Engineer: The target is a winged helix-turn-helix domain-containing protein from Nocardioides: MALTNGTRKRTPQTEFKPYIVALLQEVGGEQHVDDLFAELEARMEPILLPGDYETMPPQNEVRWRYNARWARKALVDDGLLMPPRRPGFWELTSEGRAIIVD

The starting antibody Fv, numbered sequentially along each chain, is: VH: DVKLQESGGGLVQPGGSLKLSCAASGFKIGLEPFSWVRQTPEKRLEWVAYIDFDDGSTYYPDTVKGRFTISRDNAKNTLYLQMNSLKEDTAMYYCARFEMGEDNTIYMDVWGAGTTVTVSS VL: DIQMTQSPSSLSASLGGKVTITCKASQDIHGDLAWYQHKPGKGPRLLIHYGSILEPGIPSRFSGSGSGRDYSFSISNLEPEDIATYYCLQIFNSLTFGGGTKLEIK

Modelled complex:
Amino acid sequence: MALTNGTRKRTPQTEFKPYIVALLQEVGGEQHVDDLFAELEARMEPILLPGDYETMPPQNEVRWRYNARWARKALVDDGLLMPPRRPGFWELTSEGRAIIVD
Amino acid sequence: DVKLQESGGGLVQPGGSLKLSCAASGFKIGLEPFSWVRQTPEKRLEWVAYIDFDDGSTYYPDTVKGRFTISRDNAKNTLYLQMNSLKEDTAMYYCARFEMGEDNTIYMDVWGAGTTVTVSS
Amino acid sequence: DIQMTQSPSSLSASLGGKVTITCKASQDIHGDLAWYQHKPGKGPRLLIHYGSILEPGIPSRFSGSGSGRDYSFSISNLEPEDIATYYCLQIFNSLTFGGGTKLEIK
Repeated sequence: MALTNGTRKRTPQTEFKPYIVALLQEVGGEQHVDDLFAELEARMEPILLPGDYETMPPQNEVRWRYNARWARKALVDDGLLMPPRRPGFWELTSEGRAIIVD
Repeated sequence: DVKLQESGGGLVQPGGSLKLSCAASGFKIGLEPFSWVRQTPEKRLEWVAYIDFDDGSTYYPDTVKGRFTISRDNAKNTLYLQMNSLKEDTAMYYCARFEMGEDNTIYMDVWGAGTTVTVSS
Repeated sequence: DIQMTQSPSSLSASLGGKVTITCKASQDIHGDLAWYQHKPGKGPRLLIHYGSILEPGIPSRFSGSGSGRDYSFSISNLEPEDIATYYCLQIFNSLTFGGGTKLEIK
């Protein structure tokens, strides 16, 4: 465990990764972030934790959305999502379209 | 190597304008937020601009709101700070990248070496 | 807004010694505090995030601790390369730096 003796209050970003990939596969491989976030919250609600609903400075964005954006960065590094090329759109790579998500 | 390098500082008269650049190398921008932070002559550090992930929402403290504009050009892998109506803005200006660890903590991990802006009549 | 009070503003210590710098927040910041080293002509360098997590490549003689509103940063076995100004930063709500501590070695 990388944290101190306190309880973990936020869902690890690694938990977001399979949900993001599965959602993008279902909608045809790409989606605008506004629509993606609406669906992602509904799918992840059972595992979101109280800390995920805190705000992030300076923009006051809710933390789970912020963490999802970090999960996207990790997915790009993994070769499953495309680097940014259309404003606001998240896109699967060929590898991301092909993998099996449980 | 992940690096940031600021440029475009200089001497400017009160009421003038400058545009600062922050060139990124070793990674593609657009996947993480960035800030501009300045160090005043009194050695205080102050954030002055923030740009979010891919949607590009921007935020500013009241001291510079309406005068400063952060932007980025992903194709050039460069961030910018447009500074207008300069007044008590003499400082060393840094750009900084946000990062998140596997422990879900957030921090500014990569900073440039800075560029100096001097506002003098 | 959250205010950060960093103490002391300047510090003088002997090589091989130990120094401690503190930051106090105006409200609970839940450990969302980082420590930075800043040397002239260079950008700030991240030493510690989340109050106590040491960055890769930073010597173990640097440490941080604290919770709630009260945070401490220490350097043991001081070396000449430690001459710098040190800042805390809270990132719990907005971004607020402490006023800085200038470290000199005599």

Analyst: All structures and binding effects here are computed predictions, not measurements.

Engineer: The first trial is L:Phe92Leu/L:Ser94Asp, with L: and H: marking the binder's light and heavy chains and target residues unprefixed. Both CDR-L3 residues graze Pro57, the serine also Pro58. Which way does predicted binding move?

Analyst: Neither way, so the starting design remains the reference. L:Leu92 makes no lasting contact and L:Asp94 only brushes Pro57. There was probably little to lose.

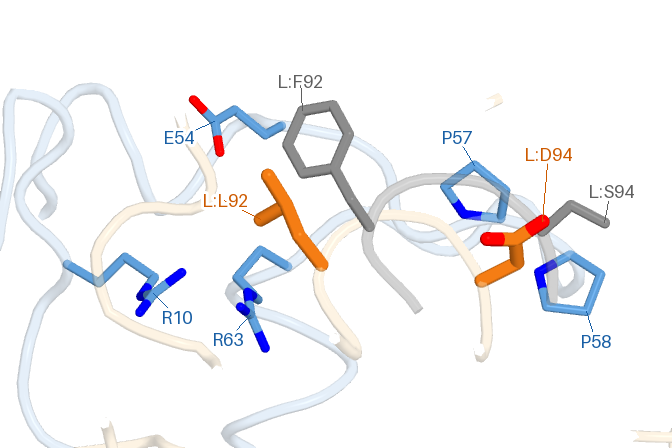
L:Phe92Leu/L:Ser94Asp near Pro57 and Pro58, with old side chains gray, new ones orange and target residues blue. Throughout, dashed lines are the polar contacts of just the one model drawn; only those that persist from model to model count as bonds in the text.

Engineer: In H:Gly30Ser/H:Tyr50Gln/H:Asp54Gly, the CDR-H1 glycine skims Pro84. In CDR-H2, the tyrosine packs against Pro58 and Gln59 and hydrogen-bonds to Gln59 and Tyr66, while the aspartate pairs with Arg72. Helpful, harmful or neutral?

Analyst: Neutral, as modelled. The Arg72 salt bridge goes, but H:Gln50 keeps the Pro58 packing and Gln59 bond, and H:Glu32 gains a bridge to Lys73, which may compensate.

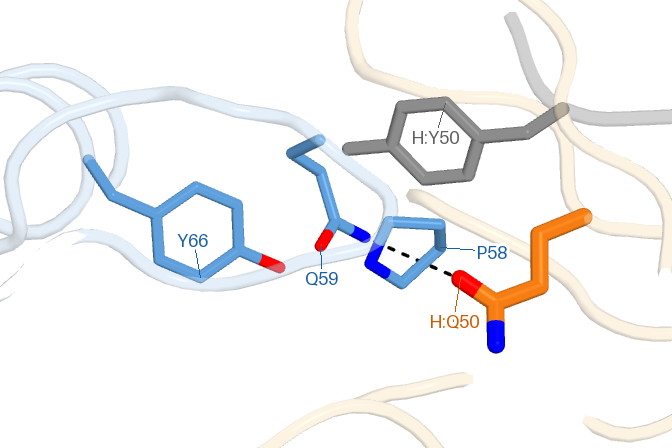
H:Tyr50Gln beside Pro58, Gln59 and Tyr66.

Engineer: Next is H:Glu32Ser/H:Asp54Ser/H:Glu99Trp. H:Glu32 lies against Trp70 and Lys73, H:Asp54 bridges to Arg72, and H:Glu99 in CDR-H3 bridges to Lys73. Is binding better?

Analyst: No, it's predicted to be far worse, with no reliable pose. Stripping these acids from beside a positively charged helix is a plausible cause, though their effects can't be separated.

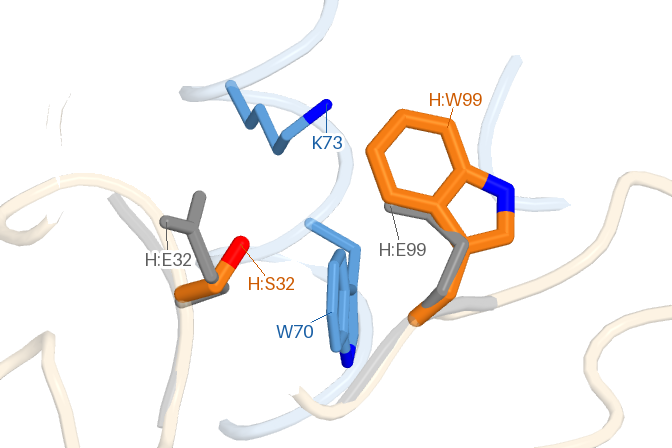
H:Glu99Trp and H:Glu32Ser laid onto the earlier pose, by Trp70 and Lys73.

Engineer: Does L:Asp32Glu/L:Tyr50Ser cost anything? The CDR-L1 aspartate pairs with Arg63, and the CDR-L2 tyrosine has no stable partner.

Analyst: No, predicted binding holds, and so does the reference. The longer L:Glu32 reaches Arg10 as well as Arg63, without evident benefit. Either acid seems to serve.

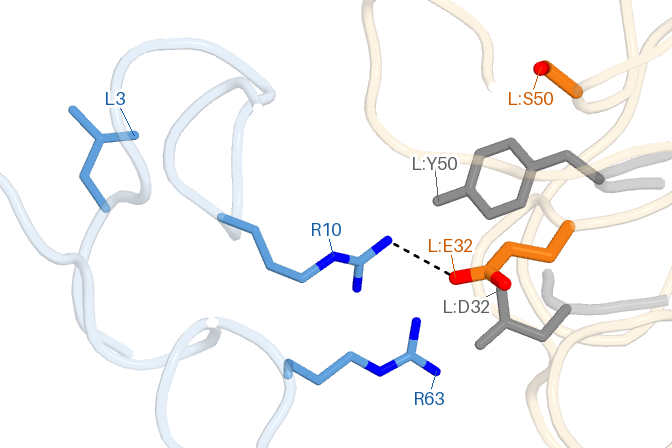
L:Asp32Glu/L:Tyr50Ser with Arg10 and Arg63.

Engineer: H:Tyr50Thr/H:Phe53Pro replaces the tyrosine at Pro58, Gln59 and Tyr66, and a CDR-H2 phenylalanine resting on Tyr66, Arg69 and Trp70. What's the direction?

Analyst: Sharply downward in the prediction, and no pose is trustworthy. Both rings are gone, and proline may distort the loop. Glutamine was tolerated at H:50, so I suspect the proline, but it isn't isolated.

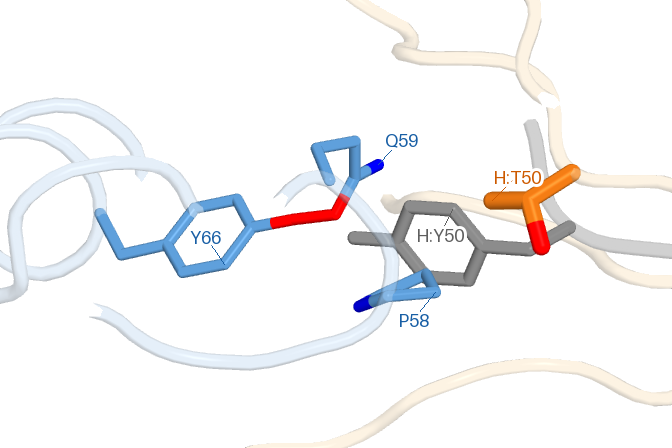
H:Tyr50Thr near Pro58, Gln59 and Tyr66.

Engineer: How do you rate H:Lys28Ser/H:Pro33Asp/H:Asp55Thr? In CDR-H1, the lysine has no regular contact and the proline sits against Tyr66 and Trp70. The CDR-H2 aspartate pairs with Arg69.

Analyst: It hurts predicted binding. H:Asp33 still meets Trp70, but both it and H:Phe53 lose Tyr66, and H:Thr55 cannot keep the salt bridge. A charge may suit that aromatic patch poorly, or the missing bridge may matter.

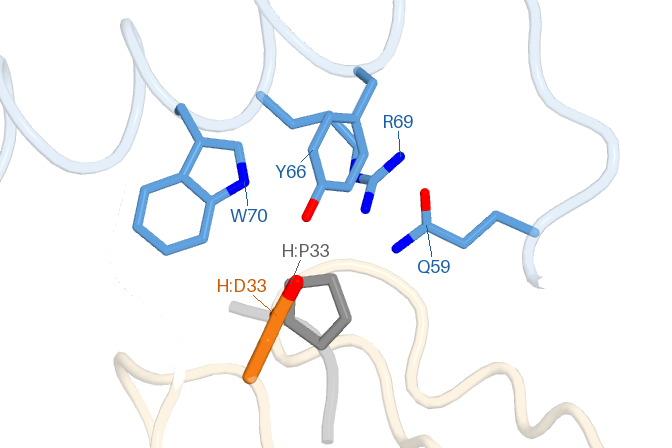
H:Pro33Asp beside Tyr66 and Trp70.

Engineer: H:Phe98Leu/H:Glu99Asp shortens CDR-H3 residues that pack against Trp70 and pair with Lys73, respectively. Better or not?

Analyst: Not better; the prediction is about unchanged. Both now merely brush Trp70, and H:Leu31 slips off Lys73 and Val76. New bridges from H:Glu32 to Lys73 and H:Asp52 to Arg69 may offset that.

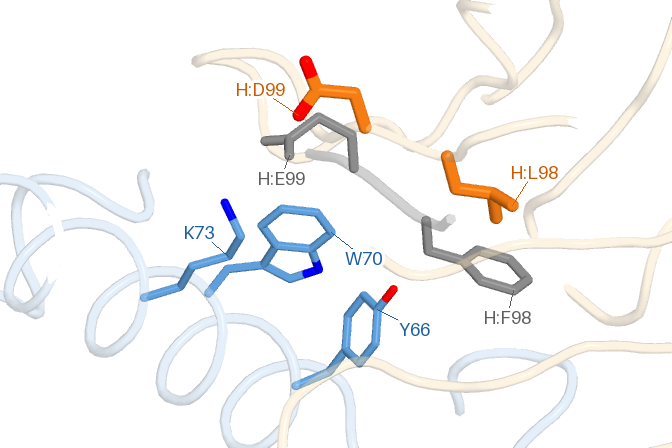
H:Phe98Leu/H:Glu99Asp near Trp70 and Lys73.

Engineer: Take H:Leu31Tyr/H:Glu32Pro/H:Asn104Ile. The CDR-H1 leucine contacts Arg72, Lys73, Val76 and Pro84, and the glutamate Trp70 and Lys73. The CDR-H3 asparagine hydrogen-bonds to Arg10, Thr11 and Gln13. Is there a cost?

Analyst: Yes, a large predicted loss, with no dependable pose. Isoleucine can't make side-chain hydrogen bonds, and proline removes an acid while constraining CDR-H1. Any of the mutations could be responsible.

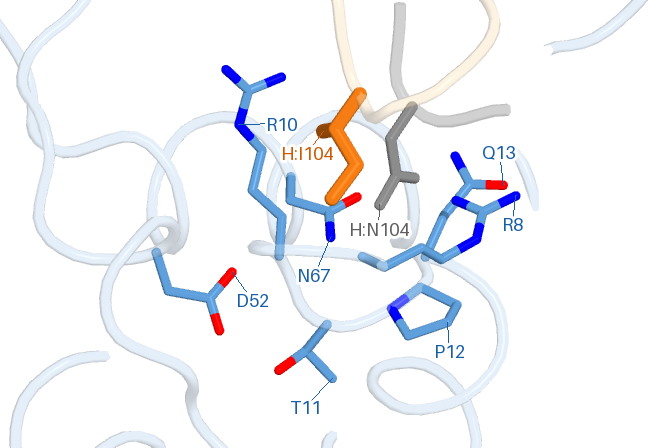
H:Asn104Ile with Arg10, Thr11 and Gln13.

Engineer: In H:Phe53Tyr/L:Tyr50Pro/L:Ser52Thr, the phenylalanine lies on Tyr66, Arg69 and Trp70, while neither CDR-L2 residue engages the target. Up or down?

Analyst: Down, as computed. H:Tyr53 sits against Lys73 and Pro84 instead. Its hydroxyl may fit the original site poorly, although the light-chain proline could also contribute.

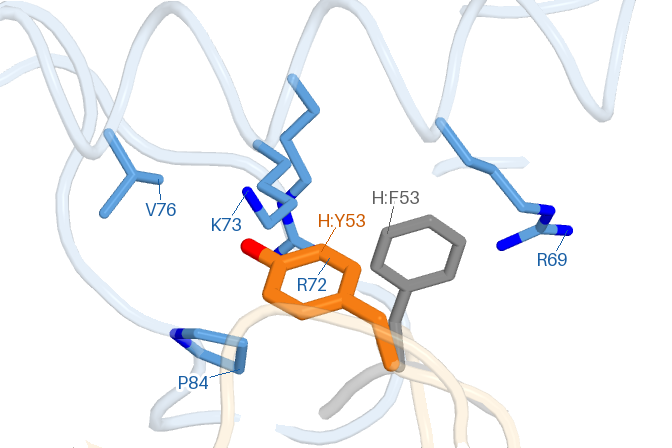
H:Phe53Tyr near Lys73 and Pro84, with the old binder laid onto the new pose.

Engineer: Rate H:Tyr50Leu/L:Phe92Trp/L:Ser94Phe. The tyrosine engages Pro58, Gln59 and Tyr66, and the CDR-L3 residues only skim the Pro57 and Pro58 loop.

Analyst: Neutral in the prediction, so the reference stays. H:Leu50 loses its hold, while L:Trp92 packs against Arg63 and L:Phe94 against Pro58. The new rings may make up for the lost one.

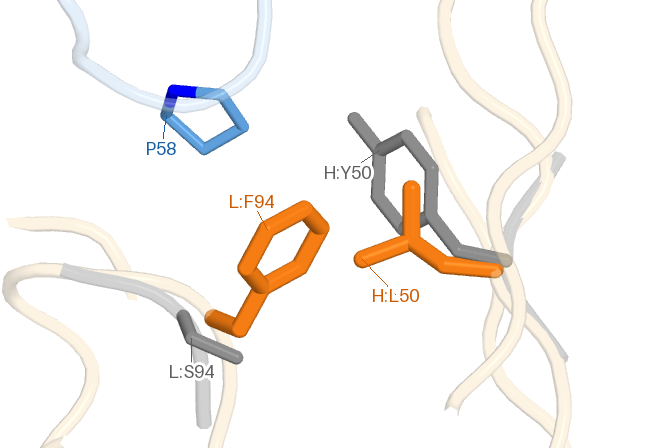
H:Tyr50Leu and L:Ser94Phe around Pro58, with the old binder laid onto the new pose.

Engineer: H:Leu31Trp/H:Glu99Arg changes the leucine at Arg72, Lys73, Val76 and Pro84, and reverses the charge paired with Lys73. Is binding better?

Analyst: Yes, predicted to be far better, and this becomes the reference. H:Trp31 covers Lys73, Val76 and Pro84 and adds a backbone hydrogen bond to Lys73. H:Arg99 packs against Trp70, despite the like charge of Lys73 nearby. H:Glu32 takes over the Lys73 bridge, and H:Asp52 pairs with Arg69. Broader packing with the lysine still neutralized could explain it, but the mutations share the credit.

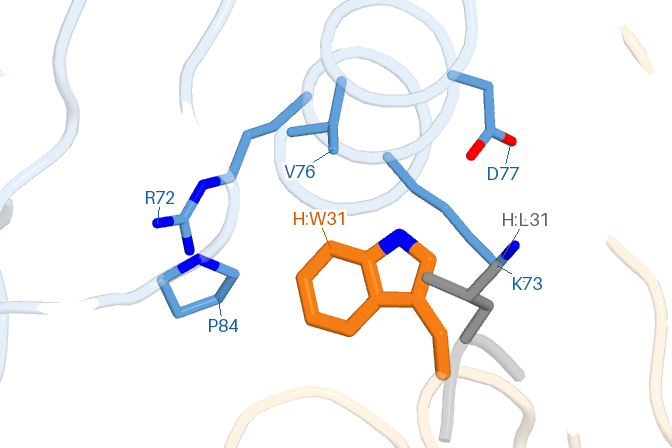
H:Leu31Trp by Lys73, Val76 and Pro84, with the old binder laid onto the new pose.

Engineer: On that reference, does H:Met100Leu/L:Ile91Val/L:Phe92Tyr cost anything? The CDR-H3 methionine contacts Met56, Tyr66, Asn67 and Trp70. The CDR-L3 isoleucine grazes Pro57, and the phenylalanine now rests on Glu54.

Analyst: No, it gains predicted binding and is the new reference. H:Leu100 keeps all but Met56, and L:Val91 stays peripheral. L:Tyr92 hydrogen-bonds to Glu54 and, through its backbone, to Arg63. H:Glu102 and H:Asp103 also gain bonds to Thr14 and Arg10, though H:Asn104 loses some. A hydroxyl facing an acid plausibly contributes.

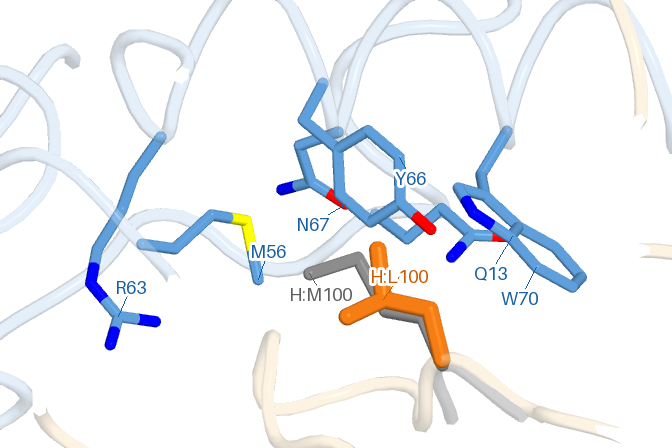
H:Met100Leu among Met56, Tyr66, Asn67 and Trp70.

Engineer: Then H:Pro33Leu/H:Asp52Glu/L:Tyr92Phe. The proline touches Trp70, the CDR-H2 aspartate bridges to Arg69, and the tyrosine bonds to Glu54 and Arg63. Which direction?

Analyst: Predicted binding deteriorates. H:Leu33 keeps Trp70, but H:Arg99 loses it. H:Glu52 trades its bridge for hydrogen bonds to Gln59 and Tyr66. L:Phe92 loses its bonds, consistent with the hydroxyl mattering, though not proof.

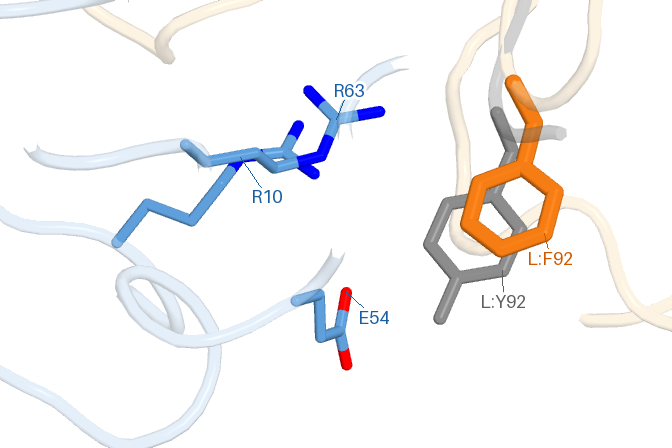
L:Tyr92Phe beside Glu54 and Arg63.

Engineer: Does H:Glu32Asp/H:Asp52Ser/H:Ile106Ser help or hurt? The acids pair with Lys73 and Arg69, respectively, and the CDR-H3 isoleucine lies against Met56 and Pro57.

Analyst: It hurts, by prediction. H:Asp32 keeps its bridge, but H:Trp31 loses its backbone bond. H:Ser52 bonds to Gln59 instead of Arg69, and H:Ser106 hardly reaches Met56. The shorter side chains may loosen the fit overall.

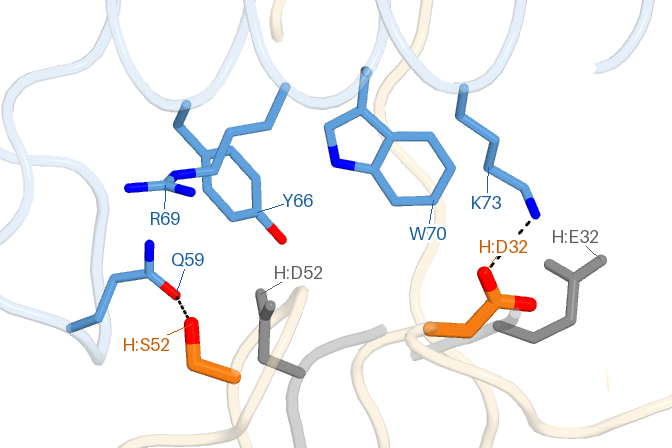
H:Asp52Ser and H:Glu32Asp near Gln59, Arg69 and Lys73.

Engineer: In H:Asp52Glu/H:Asp54Glu/H:Phe98Val, H:Asp52 pairs with Arg69, H:Asp54 with Arg69 and Arg72, and the phenylalanine now contacts Pro58. Better or not?

Analyst: Better, the prediction says, making this the reference. H:Glu52 packs against Tyr66 and hydrogen-bonds to it, H:Glu54 holds both arginines, and H:Val98 just brushes Trp70. The longer acids may reach their partners more comfortably. Yet H:Asp52Glu also appeared in a losing trial, so it can't be credited alone.

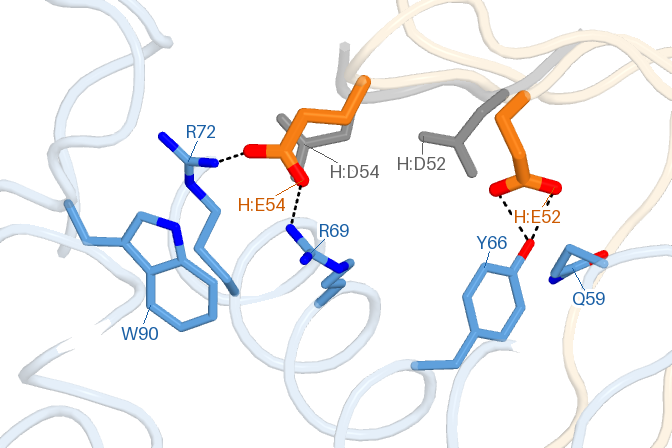
H:Asp54Glu and H:Asp52Glu with Tyr66, Arg69 and Arg72.

Engineer: Is anything lost with H:Tyr50Leu/H:Leu100Tyr/L:His30Gln? The tyrosine contacts Pro58 and bonds to Tyr66, the leucine meets Tyr66, Asn67 and Trp70, and the CDR-L1 histidine skims Lys9 and Arg10.

Analyst: Yes, predicted binding drops. H:Leu50 loses the Tyr66 bond and most packing, this time without new light-chain rings. L:Gln30 meets Arg8. H:Tyr100 keeps the same partners, but its bulk may shift CDR-H3, whose bonds to Thr14 and Arg63 disappear.

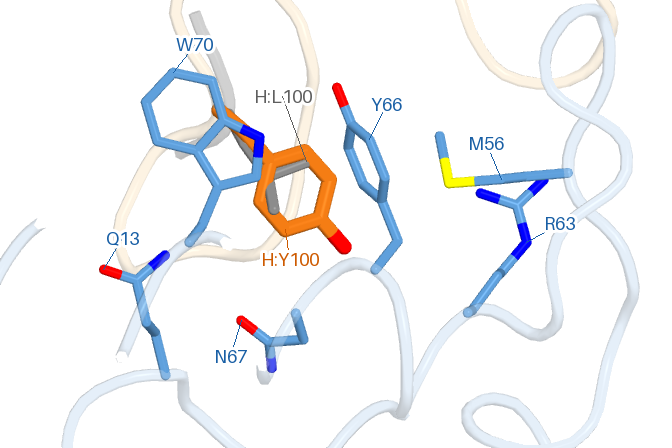
H:Leu100Tyr against Tyr66, Asn67 and Trp70.

Engineer: For H:Tyr59Val/H:Leu100Ala/L:Ser94Ala, the CDR-H2 tyrosine lies on Pro58 and Gln59, the leucine on Tyr66, Asn67 and Trp70, and the serine grazes Pro57. Which way does binding go?

Analyst: Downward in the model, so the reference stands. H:Val59 and L:Ala94 keep the same neighbours. H:Ala100 retains Trp70 and gains a backbone bond to Gln13, but leaves Tyr66 and Asn67. It probably underfills the site.

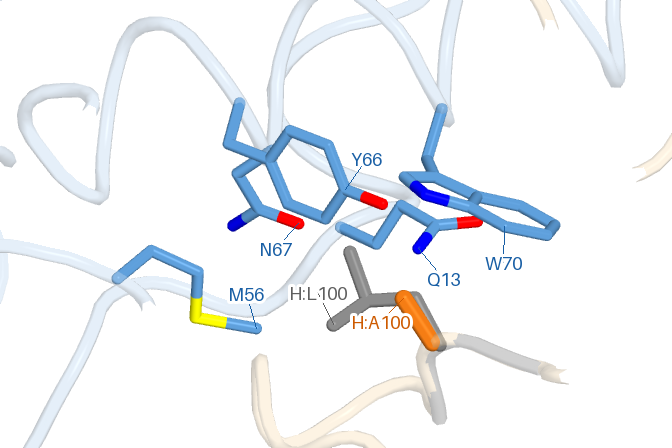
H:Leu100Ala near Gln13, Tyr66, Asn67 and Trp70.

Engineer: Which design is best overall?

Analyst: The one carrying H:Leu31Trp/H:Asp52Glu/H:Asp54Glu/H:Phe98Val/H:Glu99Arg/H:Met100Leu and L:Ile91Val/L:Phe92Tyr. It has a confidently modelled interface and is predicted to bind far better than the start: VH: DVKLQESGGGLVQPGGSLKLSCAASGFKIGWEPFSWVRQTPEKRLEWVAYIEFEDGSTYYPDTVKGRFTISRDNAKNTLYLQMNSLKEDTAMYYCARVRLGEDNTIYMDVWGAGTTVTVSS VL: DIQMTQSPSSLSASLGGKVTITCKASQDIHGDLAWYQHKPGKGPRLLIHYGSILEPGIPSRFSGSGSGRDYSFSISNLEPEDIATYYCLQVYNSLTFGGGTKLEIK

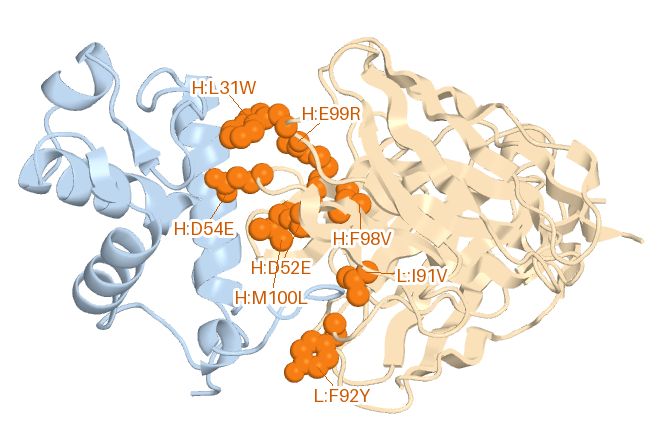
The final complex, target pale blue and binder pale orange, with side chains that differ from the start as orange spheres.

Engineer: So what does this target want from a binder?

Analyst: The predictions favor packing along the Tyr66 to Val76 helix, with acids meeting its positive charges. That means tryptophan at H:31 over Val76 and Pro84, proline at H:33 and arginine at H:99 on Trp70, and phenylalanine at H:53 and a medium-sized hydrophobe at H:100 on Tyr66 and Trp70. Glutamates suit H:32 for Lys73, H:54 for Arg69 and Arg72, and H:52 for Tyr66.

Around that core, they favor tyrosines at H:50 and H:59 over Pro58, tyrosine at L:92 for Glu54, an acid at L:32 for Arg63, and polar residues at H:102 to H:104 along the target's N-terminal stretch.

They disfavor removing several acids together, proline at H:32 or H:53, replacing H:Pro33, and a tiny or bulky H:100. Since mutations always came in groups, these single-position preferences remain inferences.